Variants of a minibinder against an ASCH domain-containing protein

The target was an ASCH domain-containing protein from Sphingomonadaceae.

Target sequence: MRTCRPTYIQQPLGRLAPHGIKPARTIRFHVLMGVEDGRIALRYHQEKADGHDPVEQEYIAIEEDAVVEIHLHGDQIFFSKELDAITTKEELDGFYGALEYDGYDEKLDHYRVARFVAKHNKGGKYDTTHPFNINVDFLQQHCGGKPKWIVLTIDPDIKNPPPMRT

Starting binder sequence: NELTEEVIMEKSKNPGVAIRLFQELQDEYADSPKLEGFAFKMLHNYLQYFIVQASGTKDPEKERFFFNEFVFYAREFLKALREQ

Predicted complex (target, then binder):
Amino acid sequence: MRTCRPTYIQQPLGRLAPHGIKPARTIRFHVLMGVEDGRIALRYHQEKADGHDPVEQEYIAIEEDAVVEIHLHGDQIFFSKELDAITTKEELDGFYGALEYDGYDEKLDHYRVARFVAKHNKGGKYDTTHPFNINVDFLQQHCGGKPKWIVLTIDPDIKNPPPMRT
Amino acid sequence: NELTEEVIMEKSKNPGVAIRLFQELQDEYADSPKLEGFAFKMLHNYLQYFIVQASGTKDPEKERFFFNEFVFYAREFLKALREQ
């Protein structure tokens, strides 16, 4: 193989929450992997804070300082134990930090929820599309025996802020 | 009834079928590190190809890379299988 292997650059989030913010809201983004009519499907949606119906979208929209929760759904995807659940493809630790886990599955010893603190990119002074990695462990199905895991990267973007409606 | 590249590529058109096949190959050849290793890499690259393909982020370079790696390890697996 002579071509260069593409890499998923894995920059950690900030160890601490970004300075100077006290987020009042939680944004929930859902990643669903399942079987639909004999096929594997991957879907995304974000809950709206104002009680509107969730929006099916392939990016996380950040419109204010917030706690971001990413929820995995399906029988075969969990946050990775080999890589941080959430990383970035460039240095964005000024915007995103304090990665935490929740949604523990005792039988599989894996987590289904990751959360971090996000700082709003006010006025879009900088690039508003922030490339992220969602690092998961995929559960291989076996006839008996110990579960086997394979690390995969799902890489939707963050839009911080999303484009203005005009 | 014989496993060939054509069979693998036809099965790969249906992700659910392909994943089961590749997991079964990994299990069947668990006692051969070489064959198990190629089966694992075949499965790994196929899954990553599917994730990139299903993603809203358009990245044809990554998509092509993971598909080509999948095909490469499918061929290496078959080569090794015939050599025993």

Every structure and effect reported here rests on computed predictions rather than measurements.

1. The A54I mutant was predicted to bind the target far less avidly than the starting binder, which remained the incumbent. Binder A54, in helix 3, had rested against L42 on a target strand. The candidate could not be placed reliably on the target, possibly because a site suited to a methyl group had no room for branched isoleucine.

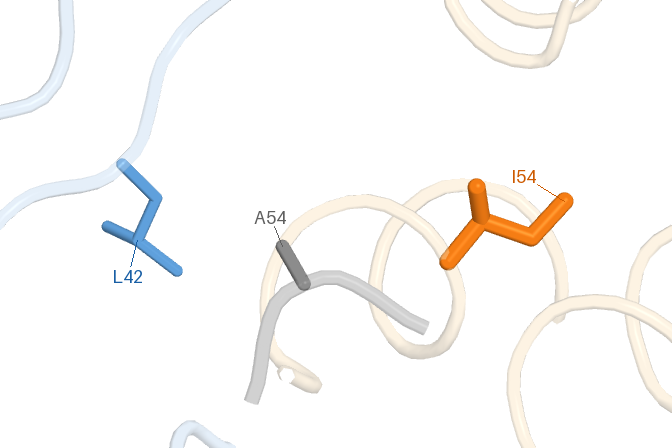
A54I overlaid on the incumbent's pose beside target L42, with the old side chain gray, the new one orange and target residues blue. Only one of the repeated predictions is pictured each time, with dashes for its possible hydrogen bonds; the description keeps to bonds found in a majority of the models.

2. For G16R, the computed binding outcome relative to the incumbent was a large loss. Binder G16, in helix 2, had only grazed target G38 and I40, and no dependable complex emerged with arginine. The absence of a side chain may have been what let this helix approach the target.

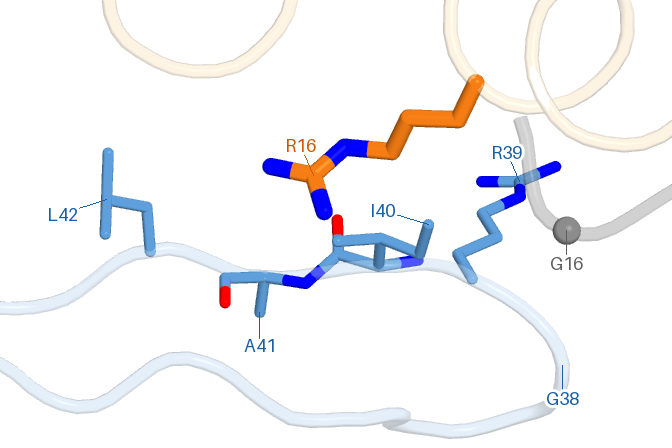
G16R superimposed on the incumbent's pose, with target G38 through L42.

3. The binder with H44R/G56F was expected to bind much less avidly than the incumbent. H44, in binder helix 3, had lain against target I150 and hydrogen-bonded to the backbone of target V151, while binder loop residue G56 had skimmed target E58. The candidate's placement was uncertain. Arginine could have overshot the backbone partner, or phenylalanine could have crowded the loop.

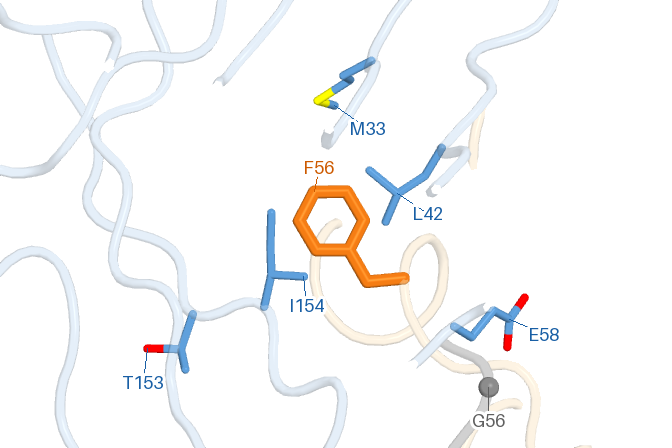
G56F laid onto the incumbent's pose, with target M33, L42, E58, T153 and I154.

4. The I19P/K62L mutant was modelled as binding far less avidly than the incumbent. Binder I19, in helix 2, had contacted target I40. Binder K62, in helix 4, had met target P6 and Y8 and formed a salt bridge with target D155, although it lay near the like charge of target K89. No credible docking remained. Proline may have distorted the helix, and leucine could not keep the salt bridge, but the effects were not separated.

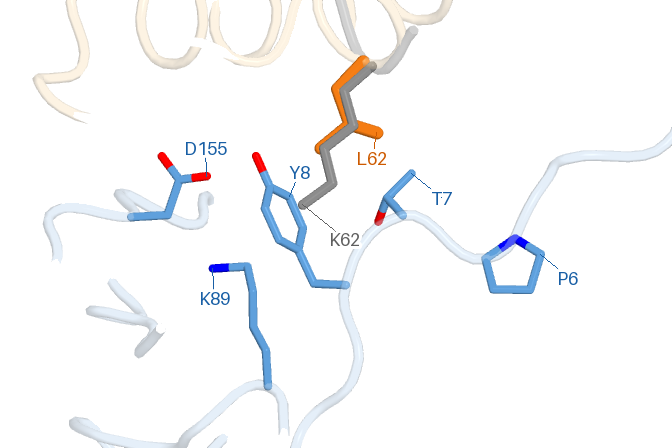
K62L with target P6, T7, Y8, K89 and D155.

5. Against the incumbent, P15R/F65R gave a large loss in predicted binding. Binder P15, in helix 2, had leaned on target I40, and F65, in binder helix 4, on target R5 and P6. The candidate had no well-defined position. Placing positive charge beside either a hydrophobic isoleucine or another arginine could have been unfavorable.

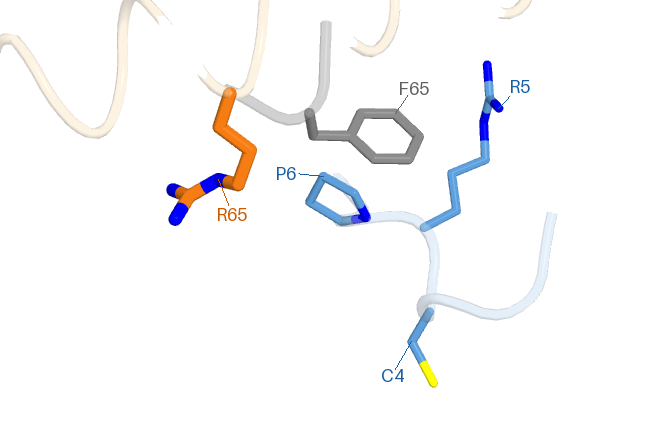
F65R overlaid on the incumbent's pose, with target C4, R5 and P6.

6. The binder carrying S55K/G56Y was predicted to bind much less avidly than the incumbent. Both binder loop residues had made only glancing contact, S55 with target Y44, E58 and D155, and G56 with target E58. No trustworthy complex was obtained, perhaps because the loop needed small residues to turn so near the target.

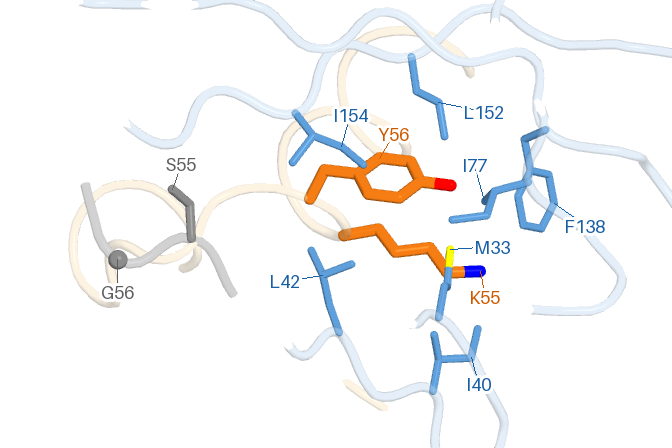
S55K/G56Y superimposed on the incumbent's pose, with target residues including M33, L42 and I154.

7. The L47N mutant was expected to bind far less avidly than the incumbent, still the starting design. L47, in binder helix 3, had nestled against the target's strand residues F138 and L152. The candidate could not be docked with confidence. Asparagine is not much smaller than leucine but is polar, so burying its amide against these hydrophobic side chains was probably costly.

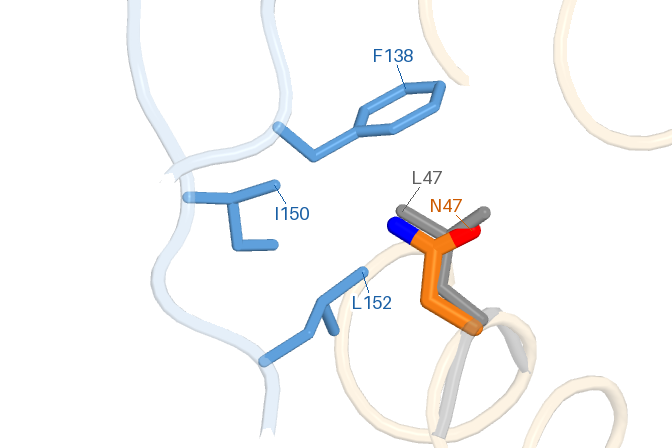
L47N laid onto the incumbent's pose, with target F138, I150 and L152.

8. For P15V, the predicted binding outcome relative to the incumbent was a gain. Proline in binder helix 2 had contacted target I40, whereas valine reached target G38, R39 and I40 and formed a backbone-to-backbone hydrogen bond with G38. Unlike proline, valine has an amide hydrogen to donate, which plausibly allowed this bond while preserving nonpolar contact. The candidate became the incumbent.

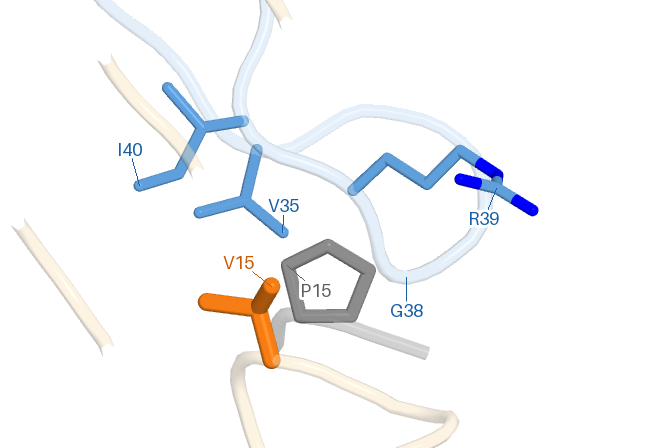
P15V with target V35, G38, R39 and I40.

9. With L43R, the binder was modelled as binding far less avidly than the incumbent. Binder L43, in helix 3, had sat against target Q140 and I150. No reliable arrangement was found after the swap, suggesting that a long, charged side chain was poorly accommodated beside the target isoleucine.

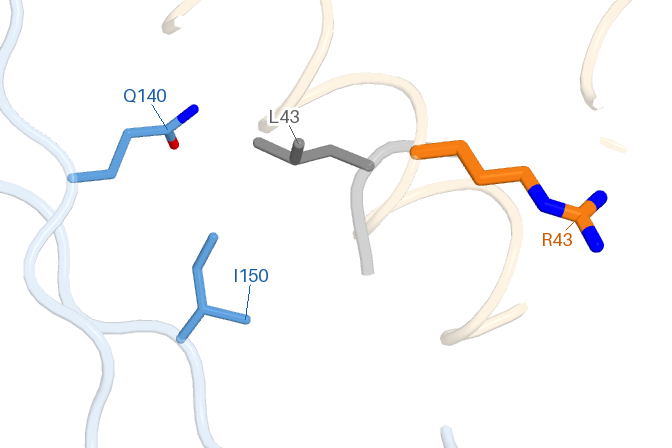
L43R with target Q140 and I150.

10. The Q26R/T57K mutant was predicted to bind more avidly than the incumbent. In binder helix 2, R26 kept glutamine's hydrogen bond to target Q140 and added one to the backbone of target W149. In the binder loop, T57 had merely brushed target E58 and D157, while K57 formed salt bridges with target D155 and D157 and hydrogen-bonded to the D155 backbone. Lysine appeared well matched to this acidic patch, although neither swap was tested alone. Both were carried forward.

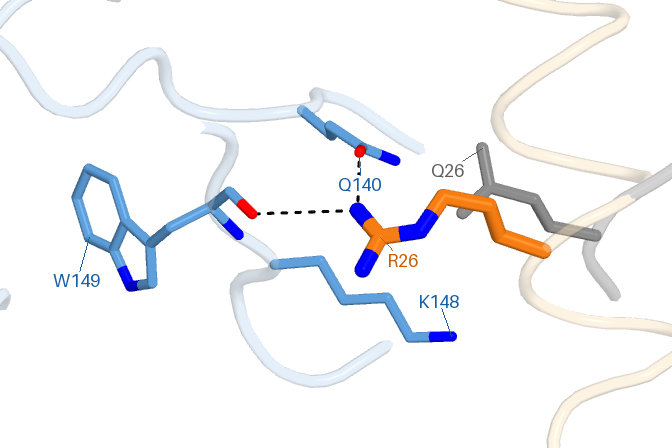
Q26R with target Q140, K148 and W149.

11. Compared with the incumbent, H44Q/Q48N produced a loss in computed binding. In binder helix 3, Q44 retained the hydrogen bond to the target V151 backbone and touched target I150. Binder Q48 had contacted target L152 and bonded to the backbone of target T153, but N48 scarcely reached either, and binder I51 lost target I154. Elsewhere, binder Q23 and Y73 gained contacts with target H142 and R2, respectively, while binder K41 approached the like-charged target R5. Asparagine's shorter reach was one plausible cause.

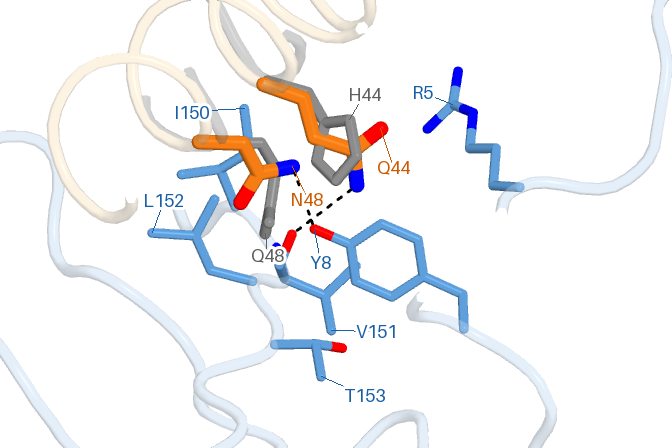
H44Q/Q48N with target R5, Y8 and I150 through T153.

12. The binder with V52I/F66V was expected to bind much less avidly than the incumbent. Position 52, in binder helix 3, grazed target Y8 with either side chain. F66, in binder helix 4, had packed against that tyrosine, whereas V66 made no persistent contact. Binder R26, G56 and K57 also lost hydrogen bonds, although binder A54 gained contact with target I40. Removing the aromatic ring may have loosened the wider interface, but V52I could have contributed.

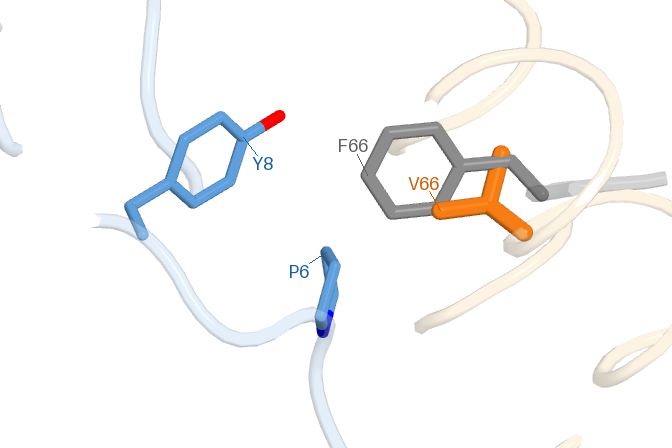
F66V with target P6 and Y8.

13. The K13D/I51F mutant was predicted to bind far less avidly than the incumbent. Position 13, in binder helix 1, stayed in marginal contact with target G38. In binder helix 3, F51 kept isoleucine's partners, target M33, L152 and I154, and added target I40, I77 and F138. However, hydrogen bonds from binder R26 and G56 to target W149 and E58 disappeared. The ring may have shifted the binder despite touching more residues, though the charge reversal could also have mattered.

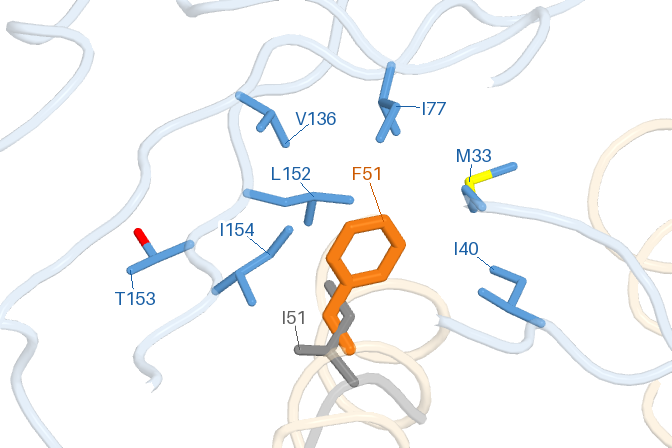
I51F with target residues including M33, I40, I77, L152 and I154.

14. For Q23T/R26Q, the modelled binding outcome was a gain over the incumbent. In binder helix 2, Q23 had touched target Q140 and hydrogen-bonded to the backbone of target Q141, whereas T23 bonded to Q140 and lay against target K148. Binder position 26 returned to glutamine, keeping its bond to target Q140 but not to target W149. Two neutral polar partners may have suited the Q140 amide, though the swaps were not assessed separately. This candidate became the incumbent, retaining V15 and K57.

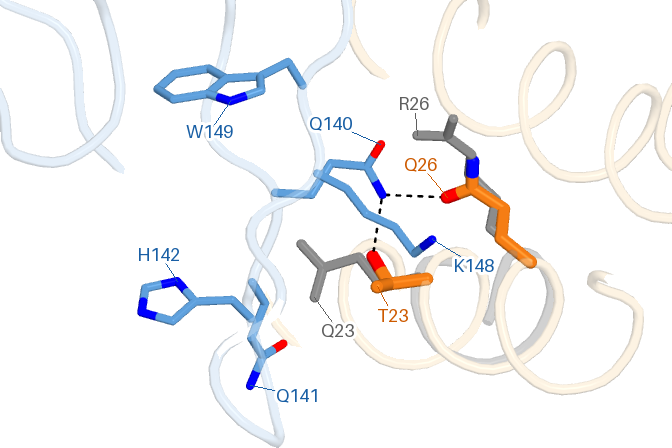
Q23T/R26Q with target Q140, Q141, H142, K148 and W149.

15. The binder bearing Q26N/L47V was expected to bind far less avidly than the incumbent. Binder N26 hydrogen-bonded to target K148 instead of Q140, while binder V47 still met target F138 and L152. Binder T23 lost target K148, and binder I51 lost target M33 and I154, despite new contacts at binder V15, F50 and K62. Either shortened side chain might have changed how the helices sat on the target.

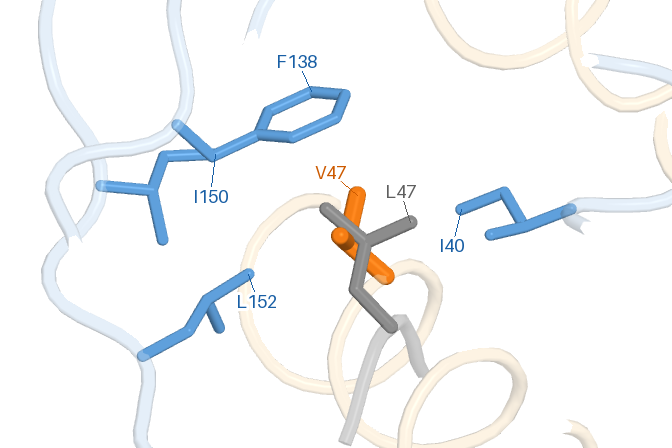
L47V with target I40, F138, I150 and L152.

16. The L47F/G56L mutant was predicted to bind much less avidly than the incumbent. Binder L47 had fitted against target F138 and L152, and the backbone of binder G56 had hydrogen-bonded to target E58. The candidate's position was unresolved. Phenylalanine may have overfilled the hydrophobic site, or leucine may have disfavored a loop conformation accessible to glycine.

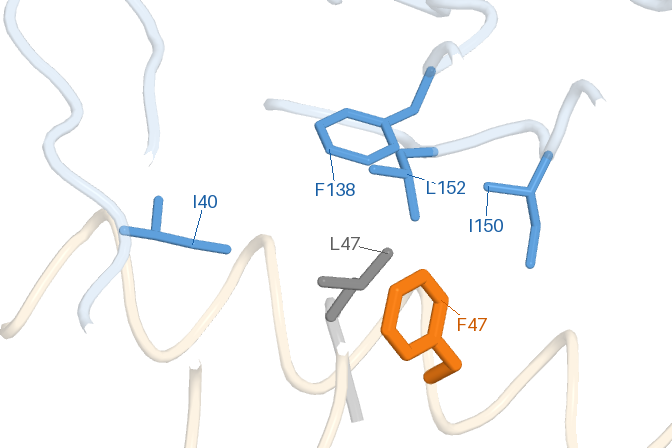
L47F overlaid on the incumbent's pose, with target I40, F138, I150 and L152.

17. Relative to the incumbent, the computed binding outcome for R20S/E69Q was a wash. Position 20, in binder helix 2, had no lasting target contact before or after. E69, in binder helix 4, had packed and formed a salt bridge with target R2, and Q69 did neither. That ion pair may have contributed little net energy, as is common near solvent. The incumbent was retained.

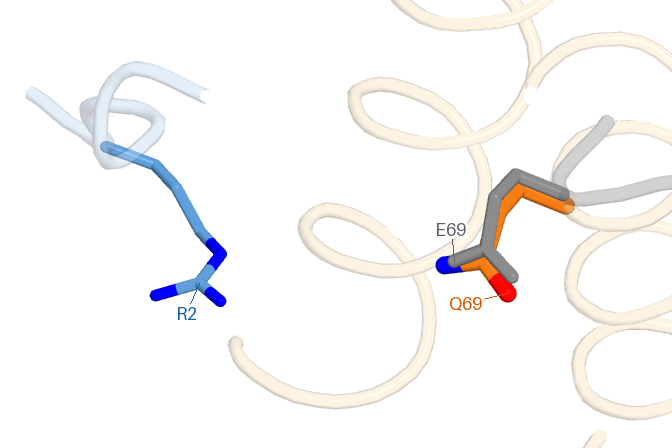
E69Q with target R2.

The best design overall was candidate 14, which differed from the start by P15V/Q23T/T57K and was predicted to bind far more avidly.

Final binder sequence: NELTEEVIMEKSKNVGVAIRLFTELQDEYADSPKLEGFAFKMLHNYLQYFIVQASGKKDPEKERFFFNEFVFYAREFLKALREQ

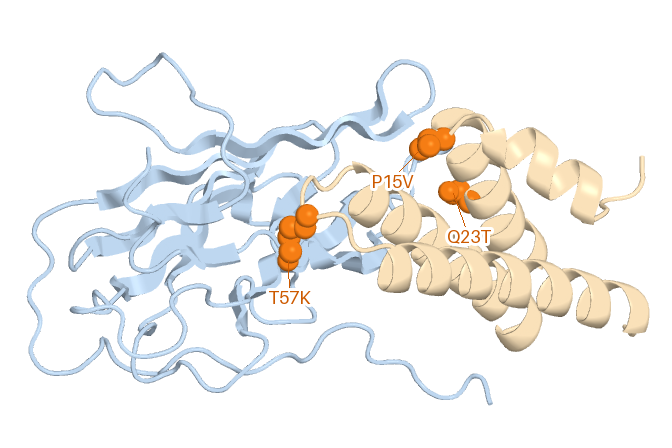
The final complex, with the target pale blue, the binder pale orange and side chains differing from the start as orange spheres.

The predictions favored a hydrophobic face on binder helix 3, with F40, L43, L47, F50 and I51 covering the target's strand residues M33, I40, F138, I150, L152 and I154. Beside it, binder H44 and Q48 supplied polar groups long enough to reach the target backbone. In helix 2, the preferred binder combined a nonpolar residue with a free backbone amide at position 15 and hydrogen-bonding side chains at 23 and 26 for target Q140. It also placed lysine at 57 near target D155 and D157, and an aromatic ring at 66 against target Y8. The salt bridge to target R2 appeared dispensable.

The predictions disfavored arginine at binder positions 16 and 43, a polar residue at 47 and added bulk at 54. On the less direct evidence of paired swaps, they also argued against replacing binder G56, resizing L47, shortening Q48, enlarging I51 or putting proline at 19.